# Editing a minibinder against an NHLP leader peptide domain-containing protein

The target is the NHLP leader peptide domain-containing protein from Chryseobacterium.

Target sequence: MKLTEEQRKGQRILFKIIREAWENESFKKALIDNPEETISKFLGQKIPFRKKIIVTDQSNQDYLYINIPIKPNDKDVDDHLFNE

Starting binder sequence: GLSKKEKLKKRVSSRLLNFLQNNYGGFGESDEVKVVLPNKETLRFNLRFYAKDMSKEELEILKEGVREYFEEEKDLKPLVKILEEVIDEVIKEQ

The predicted pose of the binder on its target:
Amino acid sequence: MKLTEEQRKGQRILFKIIREAWENESFKKALIDNPEETISKFLGQKIPFRKKIIVTDQSNQDYLYINIPIKPNDKDVDDHLFNE
Amino acid sequence: GLSKKEKLKKRVSSRLLNFLQNNYGGFGESDEVKVVLPNKETLRFNLRFYAKDMSKEELEILKEGVREYFEEEKDLKPLVKILEEVIDEVIKEQ
């Protein structure tokens, strides 16, 4: 799957955050408790988040986490560009 | 228009992106920002859920899509291996 340049930038940022959370328990706790401030501080810039950030810690090996995806609707037309 | 193979690649890529966004998150142009820290068993289960109704041809495309998605994240090869193993298990069950 080829990503756009903007998607690649987003992926790099995402995995930079995830890597730090893996290696730094204090950062992980801060990320869960106050994600907007924690991410802005980590990246060294104030980011204007337009929606609330969700941080989900599914790392506890004792649990299986089942992710329920959003139900598709007409507003997801971009996902329907490729029909049969 | 697009060939059948190109249509399959785009369908599979869309499903893969949905899986990745729900199991790792997304950070970009979307109005939503999400960060998910999954454990191994959760990844395996949720990927299998997306893969179980795919054809063998689609599953081979999915495996290549995983490799391409993570191609710049060289240190995540153990993660890519986990995802490839799930896909291979589903192929074997067909």
């Amino acid at each position: 799957m080829k990503l756009t340049e903007e998607q690649r930038k987003g992926q790099r940022i995402l995995f930079k955050i995830i890597r730090e959370a893996w290696e730094n328990e204090s950062f992980k706790k801060a990320l869960i408790d106050n994600p907007e401030e924690t991410i802005s501080k980590f990246l060294g810039q104030k980011i204007p988040f337009r929606k609330k950030i969700i941080v989900t810690d599914q790392s506890n090996q004792d649990y299986l986490y089942i992710n329920i995806p959003i139900k598709p609707n007409d507003k997801d037309v971009d996902d329907h560009l490729f029909n049969e | 228009g697009l060939s059948k193979k190109e249509k399959l690649k785009k369908r599979v890529s869309s499903r893969l992106l949905n899986f990745l966004q729900n199991n790792y998150g997304g950070f970009g142009e979307s109005d939503e920002v999400k960060v998910v820290l999954p454990n191994k068993e959760t990844l395996r289960f949720n990927l299998r859920f997306y893969a179980k109704d795919m054809s063998k041809e689609e599953l081979e495309i999915l495996k290549e899509g995983v490799r391409e998605y993570f191609e710049e994240e060289k240190d995540l090869k153990p993660l890519v291996k986990i995802l490839e193993e799930v896909i291979d298990e589903v192929i074997k069950e067909q």

All structures and binding outcomes here are computed predictions, not measurements.

## Thr42 to Ser and Tyr50 to Phe

What happens when the binder's second helix changes Thr42 to Ser and Tyr50 to Phe?

Prediction: Modeled affinity increases over the starting design, and this variant becomes the baseline. Ser42, like threonine, rests against target Tyr65 and hydrogen-bonds to its backbone. Tyr50 grazes target Pro69, while Phe50 has no consistent partner in this model. Elsewhere, binder Leu20 gains contact with target Gln11 and Phe15, though the first helix loses some other contacts. Neither edit can be credited alone.

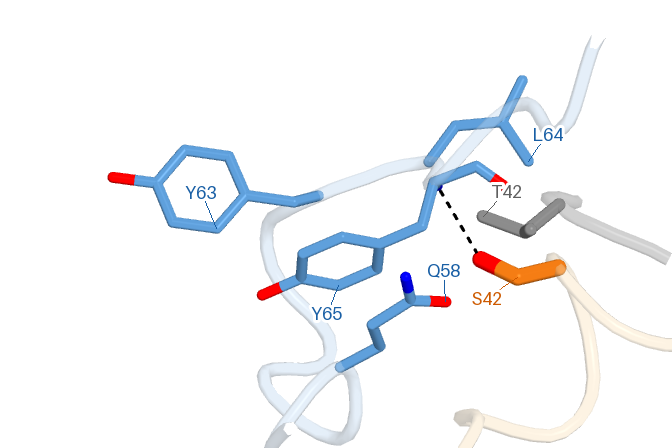
Thr42 to Ser near target Gln58, Tyr63, Leu64 and Tyr65, with the old side chain gray, the new one orange and target residues blue. Here and below, any dashes link polar atoms that lie close in one sampled model; some don't hold up in repeat predictions, and the text doesn't count them.

## Asp75 to Asn

How does changing Asp75 to Asn in a binder loop affect binding?

Prediction: The edit is expected to be neutral, and the baseline stays. Both residues hydrogen-bond to target Arg19 through their own backbone, which may explain why the negative charge is dispensable.

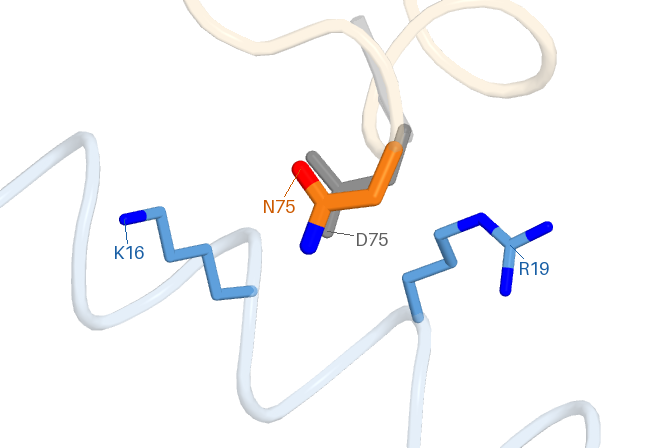
Asp75 to Asn beside target Lys16 and Arg19.

## Leu20 to Trp and Leu79 to Val

What follows from changing Leu20 to Trp in the binder's first helix and Leu79 to Val in its fourth?

Prediction: Computed affinity decreases sharply, and both edits are dropped. Leu20 lies against target Gln11 and Phe15, whereas Trp20 keeps only Phe15. Leu79 touches target Phe15 and Trp22, while the shorter valine reaches only Trp22. Added bulk at one site and lost reach at the other may spoil the fit around target Phe15, but their effects cannot be separated.

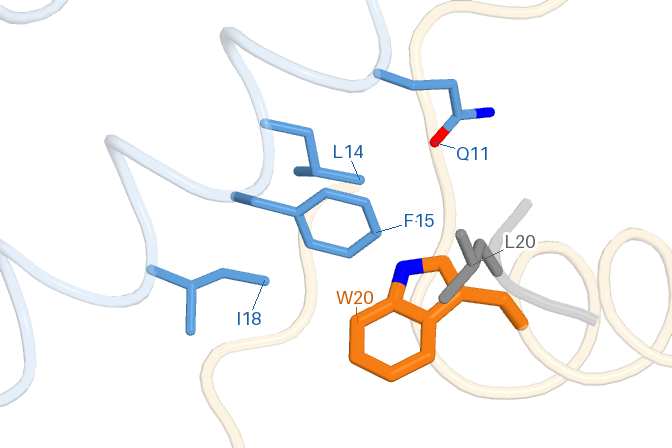
Leu20 to Trp among target Gln11, Leu14, Phe15 and Ile18.

## Gly25 to Asn and Val36 to Tyr

How does the binder fare with Gly25 to Asn in a loop and Val36 to Tyr in its strand?

Prediction: The pair is expected to reduce affinity and is not kept. Gly25 only brushes target Gln11 and Leu14, while Asn25 settles against Leu14. Tyr36 keeps valine's contact with target Gln58 and adds Thr56, but binder Val33 loses target Ile53. Losing glycine's flexibility or enlarging the strand residue could disturb the local fit.

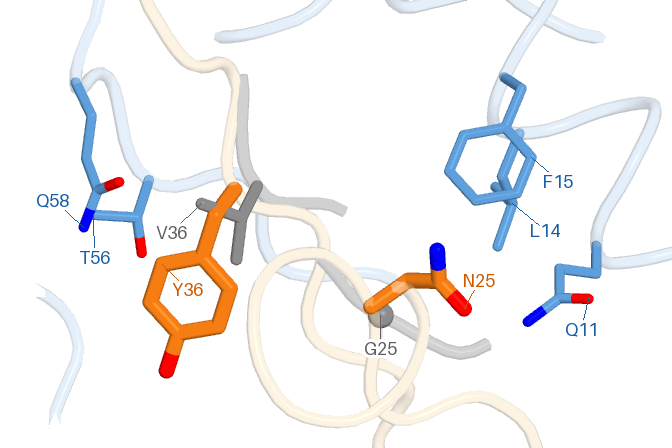
Val36 to Tyr and Gly25 to Asn with target Gln11, Leu14, Phe15, Thr56 and Gln58.

## Asp53 to Tyr

What does changing Asp53 to Tyr in a binder loop do?

Prediction: Modeled affinity is about the same, so the baseline stands. Neither residue has a lasting contact with the target, so the new ring seems to have nothing to pack against.

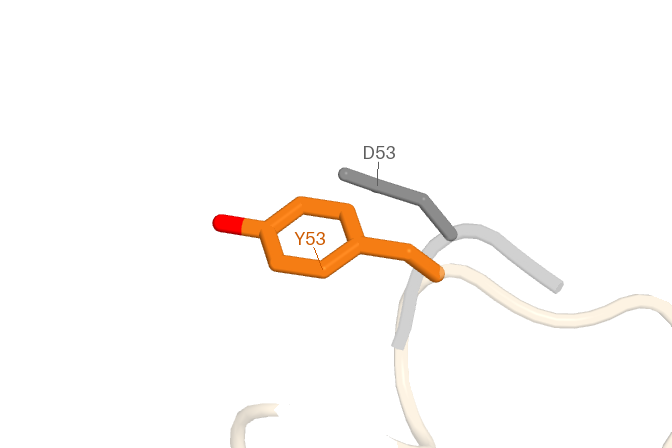
Asp53 to Tyr, with no target residue close enough to be drawn.

## Ser13 to Asp

What is the effect of Ser13 to Asp in the binder's first helix?

Prediction: The edit is expected to enhance affinity, and Asp13 joins the baseline. Neither serine nor aspartate consistently touches the target in this comparison, and binder Leu20 loses contact with target Gln11. The contacts do not explain the gain.

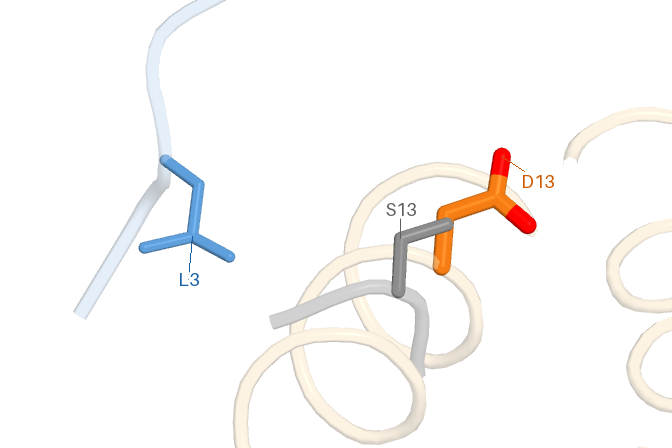
Ser13 to Asp near target Leu3.

## Leu37 to Arg

How does binding respond to Leu37 to Arg in the binder's strand?

Prediction: The edit is predicted to diminish binding greatly and is discarded. Leu37 nestles among target Ile18, Ala21, Lys28, Leu31 and Val55, and forms backbone hydrogen bonds with target Thr56, Gln58 and Ser59. Arg37 instead leans on target Trp22 and keeps only the Ser59 bond. The binder shifts, and its Val35 loses backbone pairing with target Ile54 and Thr56. The mostly nonpolar pocket probably cannot accommodate a long, charged side chain.

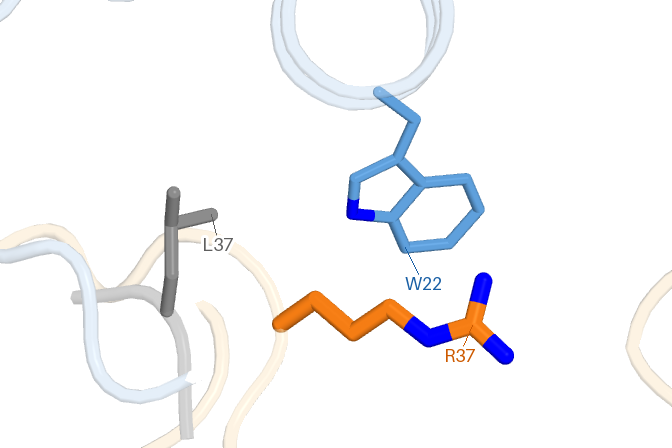
Leu37 to Arg near target Trp22, with the old binder laid onto the new pose.

## Pro78 to Glu

What comes of changing Pro78 to Glu in the binder's fourth helix?

Prediction: Expected affinity holds roughly steady, and the baseline keeps proline. Pro78 has no regular target partner, while Glu78 sits near the like-charged target Glu23. Elsewhere, binder Arg11 gains a salt bridge with target Asp78, and binder Lys7 and Lys10 meet target Leu81. These gains may offset any repulsion.

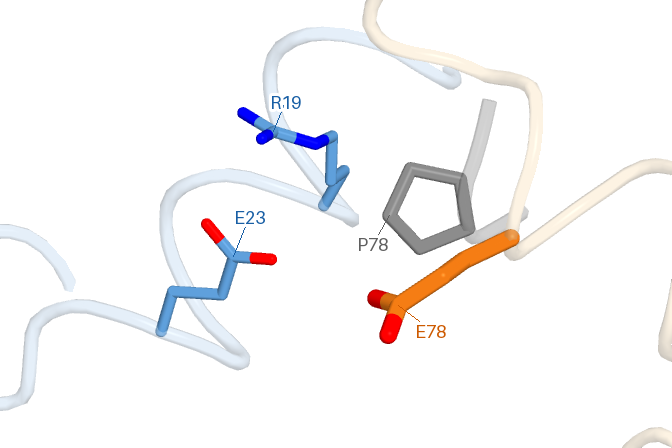
Pro78 to Glu beside target Arg19 and Glu23.

## Asn23 to Leu and Phe70 to Ala

What happens with Asn23 to Leu in the binder's first helix and Phe70 to Ala in its third?

Prediction: The pair is predicted to be strongly deleterious, and neither edit is kept. Asn23 hydrogen-bonds to target Asn67, which the nonpolar leucine merely touches. Phe70 presses against target Arg12 and Phe15, and alanine reaches neither. The lost hydrogen bond, the lost aromatic packing or both could be responsible.

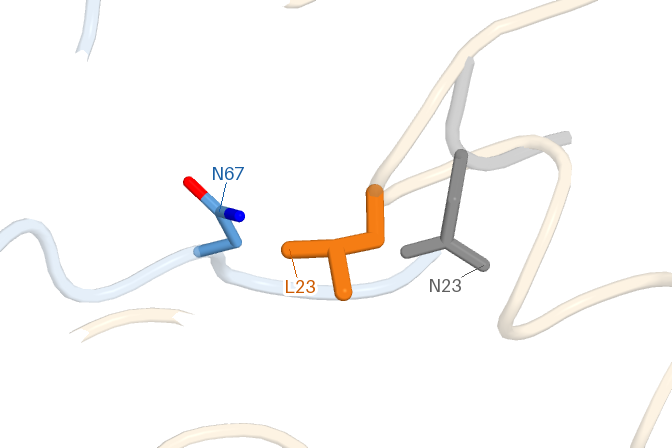
Asn23 to Leu beside target Asn67.

## Leu37 to Ala

What does Leu37 to Ala do in the binder's strand?

Prediction: Computed affinity decreases, so leucine stays. Where Leu37 fills the pocket and pairs with the target backbone, Ala37 only skims target Ile18, Trp22, Gln58 and Ser59. Alanine is less damaging than arginine, which suggests that underfilling this pocket is costly and bringing a bulky charged group to it costs more.

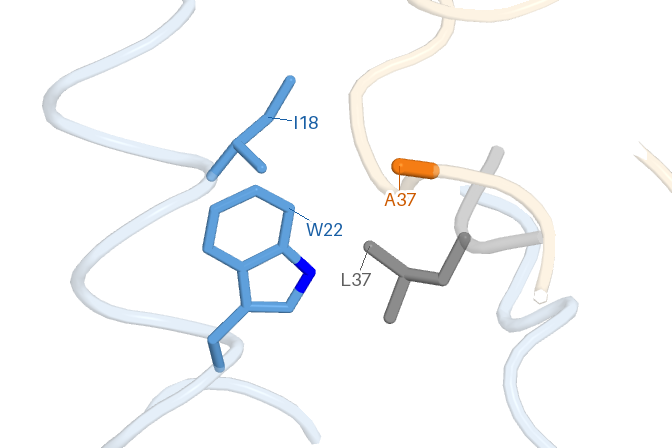
Leu37 to Ala near target Ile18 and Trp22, with the old binder laid onto the new pose.

## Tyr69 to Phe

How does Tyr69 to Phe in the binder's third helix affect binding?

Prediction: The edit is expected to be neutral and is not adopted. Both residues make a backbone hydrogen bond to target Arg12. Phe69 also packs against target Arg8, Gln11 and Arg12, but this apparently adds little, and the hydroxyl seems unnecessary.

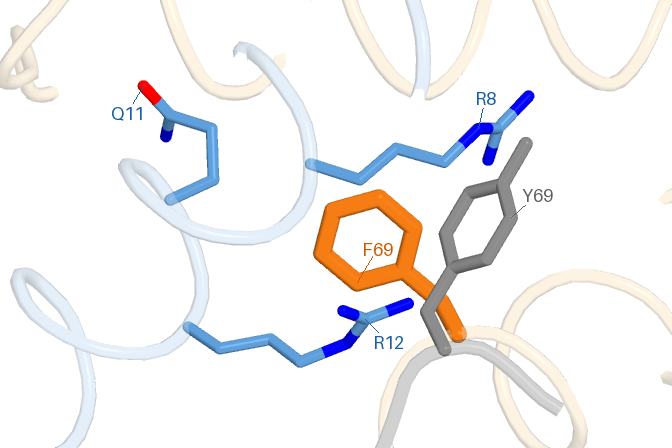
Tyr69 to Phe among target Arg8, Gln11 and Arg12.

## Tyr24 to Phe

What follows from Tyr24 to Phe in the binder's first helix?

Prediction: The edit is predicted to boost binding, and Phe24 enters the baseline. Both rings lie against target Phe15, so no new contact accounts for the gain. One possibility is that the nonpolar surroundings, including target Leu14 and Ile18, favor a ring without a hydroxyl, since burying an unpaired polar group is costly.

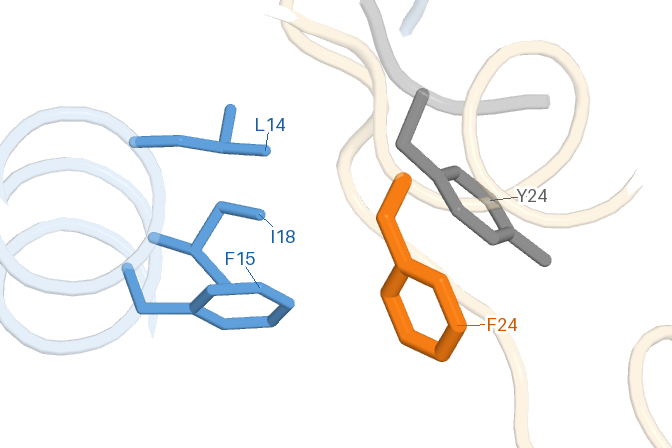
Tyr24 to Phe among target Leu14, Phe15 and Ile18.

## Val35 to Ile

How does the binder fare with Val35 to Ile in its strand?

Prediction: Modeled affinity is essentially unchanged, and valine remains. Both residues touch target Leu14 and pair with the backbone of target Ile54 and Thr56. The longer isoleucine also reaches target Ile17, but losses elsewhere, including the salt bridge from binder Asp75 to target Arg19, may cancel any benefit.

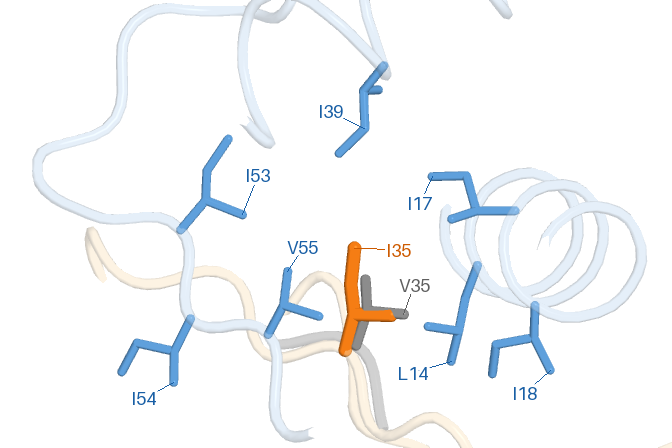
Val35 to Ile with target residues including Leu14, Ile17, Ile18 and Ile54.

## Ser14 to Lys

What is the effect of Ser14 to Lys in the binder's first helix?

Prediction: Binding is expected to stay about the same, and the baseline holds. Neither residue engages the target consistently, so the added positive charge appears to find no stable partner.

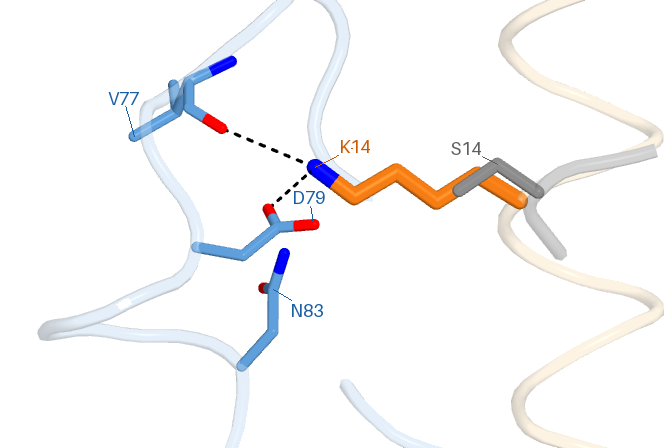
Ser14 to Lys near target Val77, Asp79 and Asn83.

## Asn18 to Gln

What comes of Asn18 to Gln in the same binder helix?

Prediction: The edit is predicted to be neutral and is set aside. Asn18 rests on target Ile70, which the longer glutamine only grazes. That contact probably contributes little.

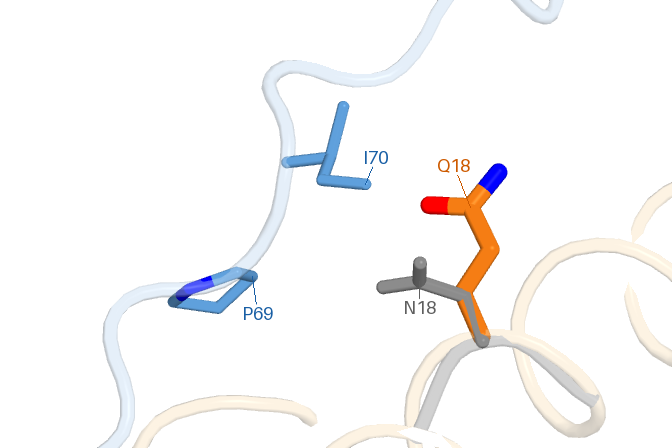
Asn18 to Gln beside target Pro69 and Ile70.

## Val33 to Ile

How does binding respond to Val33 to Ile in the binder's strand?

Prediction: Computed affinity hardly moves, so the baseline keeps valine. Both residues touch target Ile53 and form backbone hydrogen bonds with target Lys52 and Ile54, while isoleucine adds contact with target Lys51. Both side chains suit a strand, and the preserved pairing likely matters more than the extra carbon.

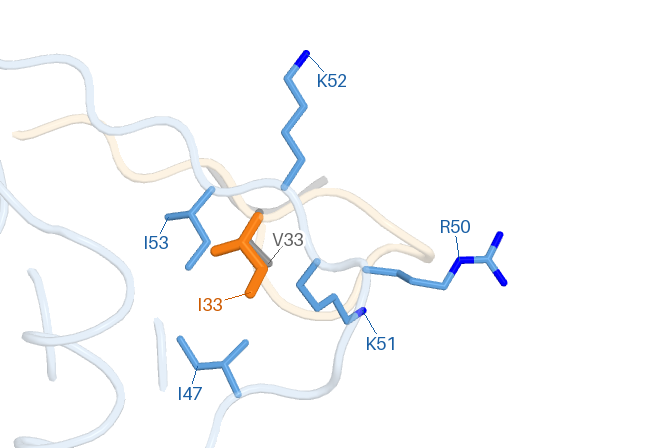
Val33 to Ile with target Ile47, Arg50, Lys51, Lys52 and Ile53.

## Glu71 to Asp

What does changing Glu71 to Asp in a binder loop do?

Prediction: Expected affinity is about level with the baseline, which stays. Glu71 lies along target Arg8 and forms a salt bridge with it, while the shorter aspartate scarcely reaches it. This particular bridge seems dispensable, perhaps because binder Glu72 also pairs with target Arg8.

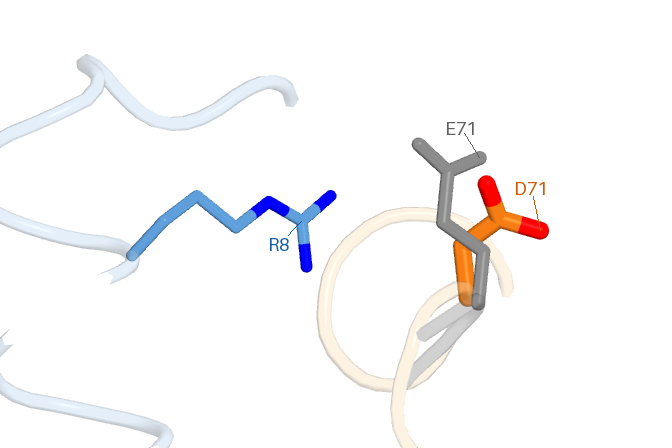
Glu71 to Asp beside target Arg8.

## The final design

The best design overall carries Ser13 to Asp, Tyr24 to Phe, Thr42 to Ser and Tyr50 to Phe. Its predicted binding is far better than the starting design's, and its interface is modeled with confidence.

Final binder sequence: GLSKKEKLKKRVDSRLLNFLQNNFGGFGESDEVKVVLPNKESLRFNLRFFAKDMSKEELEILKEGVREYFEEEKDLKPLVKILEEVIDEVIKEQ

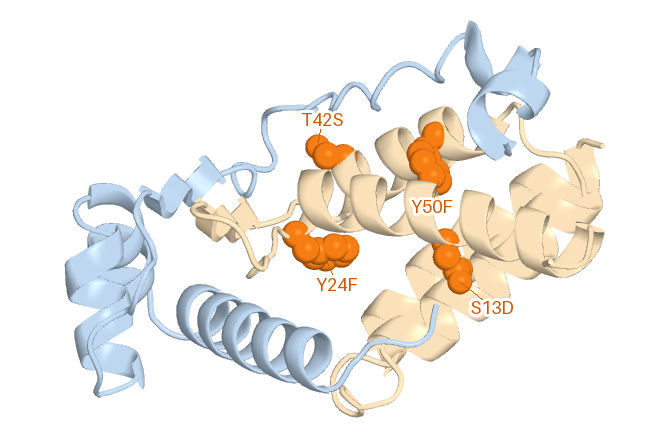
The whole final complex, with the target pale blue, the binder pale orange and the side chains that differ from the start as orange spheres.

## What does this target want from a binder?

The predictions favor a binder strand, through Val33, Val35 and Leu37, that pairs with the target backbone between Lys52 and Ser59. Binder position 37 needs a nonpolar side chain large enough to fill its pocket, with leucine preferred over alanine and strongly over arginine. Positions 33 and 35 accept valine or isoleucine.

They also favor hydrophobic cover over target Phe15 and Trp22. Binder Phe24, Tyr69, Phe70 and Leu76 gather around the former, and Pro38 and Leu76 meet the latter. Phenylalanine is preferred to tyrosine at binder position 24, while either serves at 69.

Polar side chains complete the modeled interface. Binder Asn23, Asn39, Ser42 and Asn46 hydrogen-bond along the target loop from Asn60 to Asn67. An acidic binder loop faces target Arg8, Arg12 and Arg19, and tolerates either shortening Glu71 or neutralizing Asp75. Aspartate is favored over serine at binder position 13, which touches target Met1 in the final model, though the reason is unclear.

The predictions argue against charging or shrinking binder Leu37, and against the paired binder edits giving Trp20 with Val79, Leu23 with Ala70, and Asn25 with Tyr36. Added contacts alone do not reliably raise predicted affinity, so the favored course is to preserve the strand pairing, the filled pocket and the close fit around target Phe15.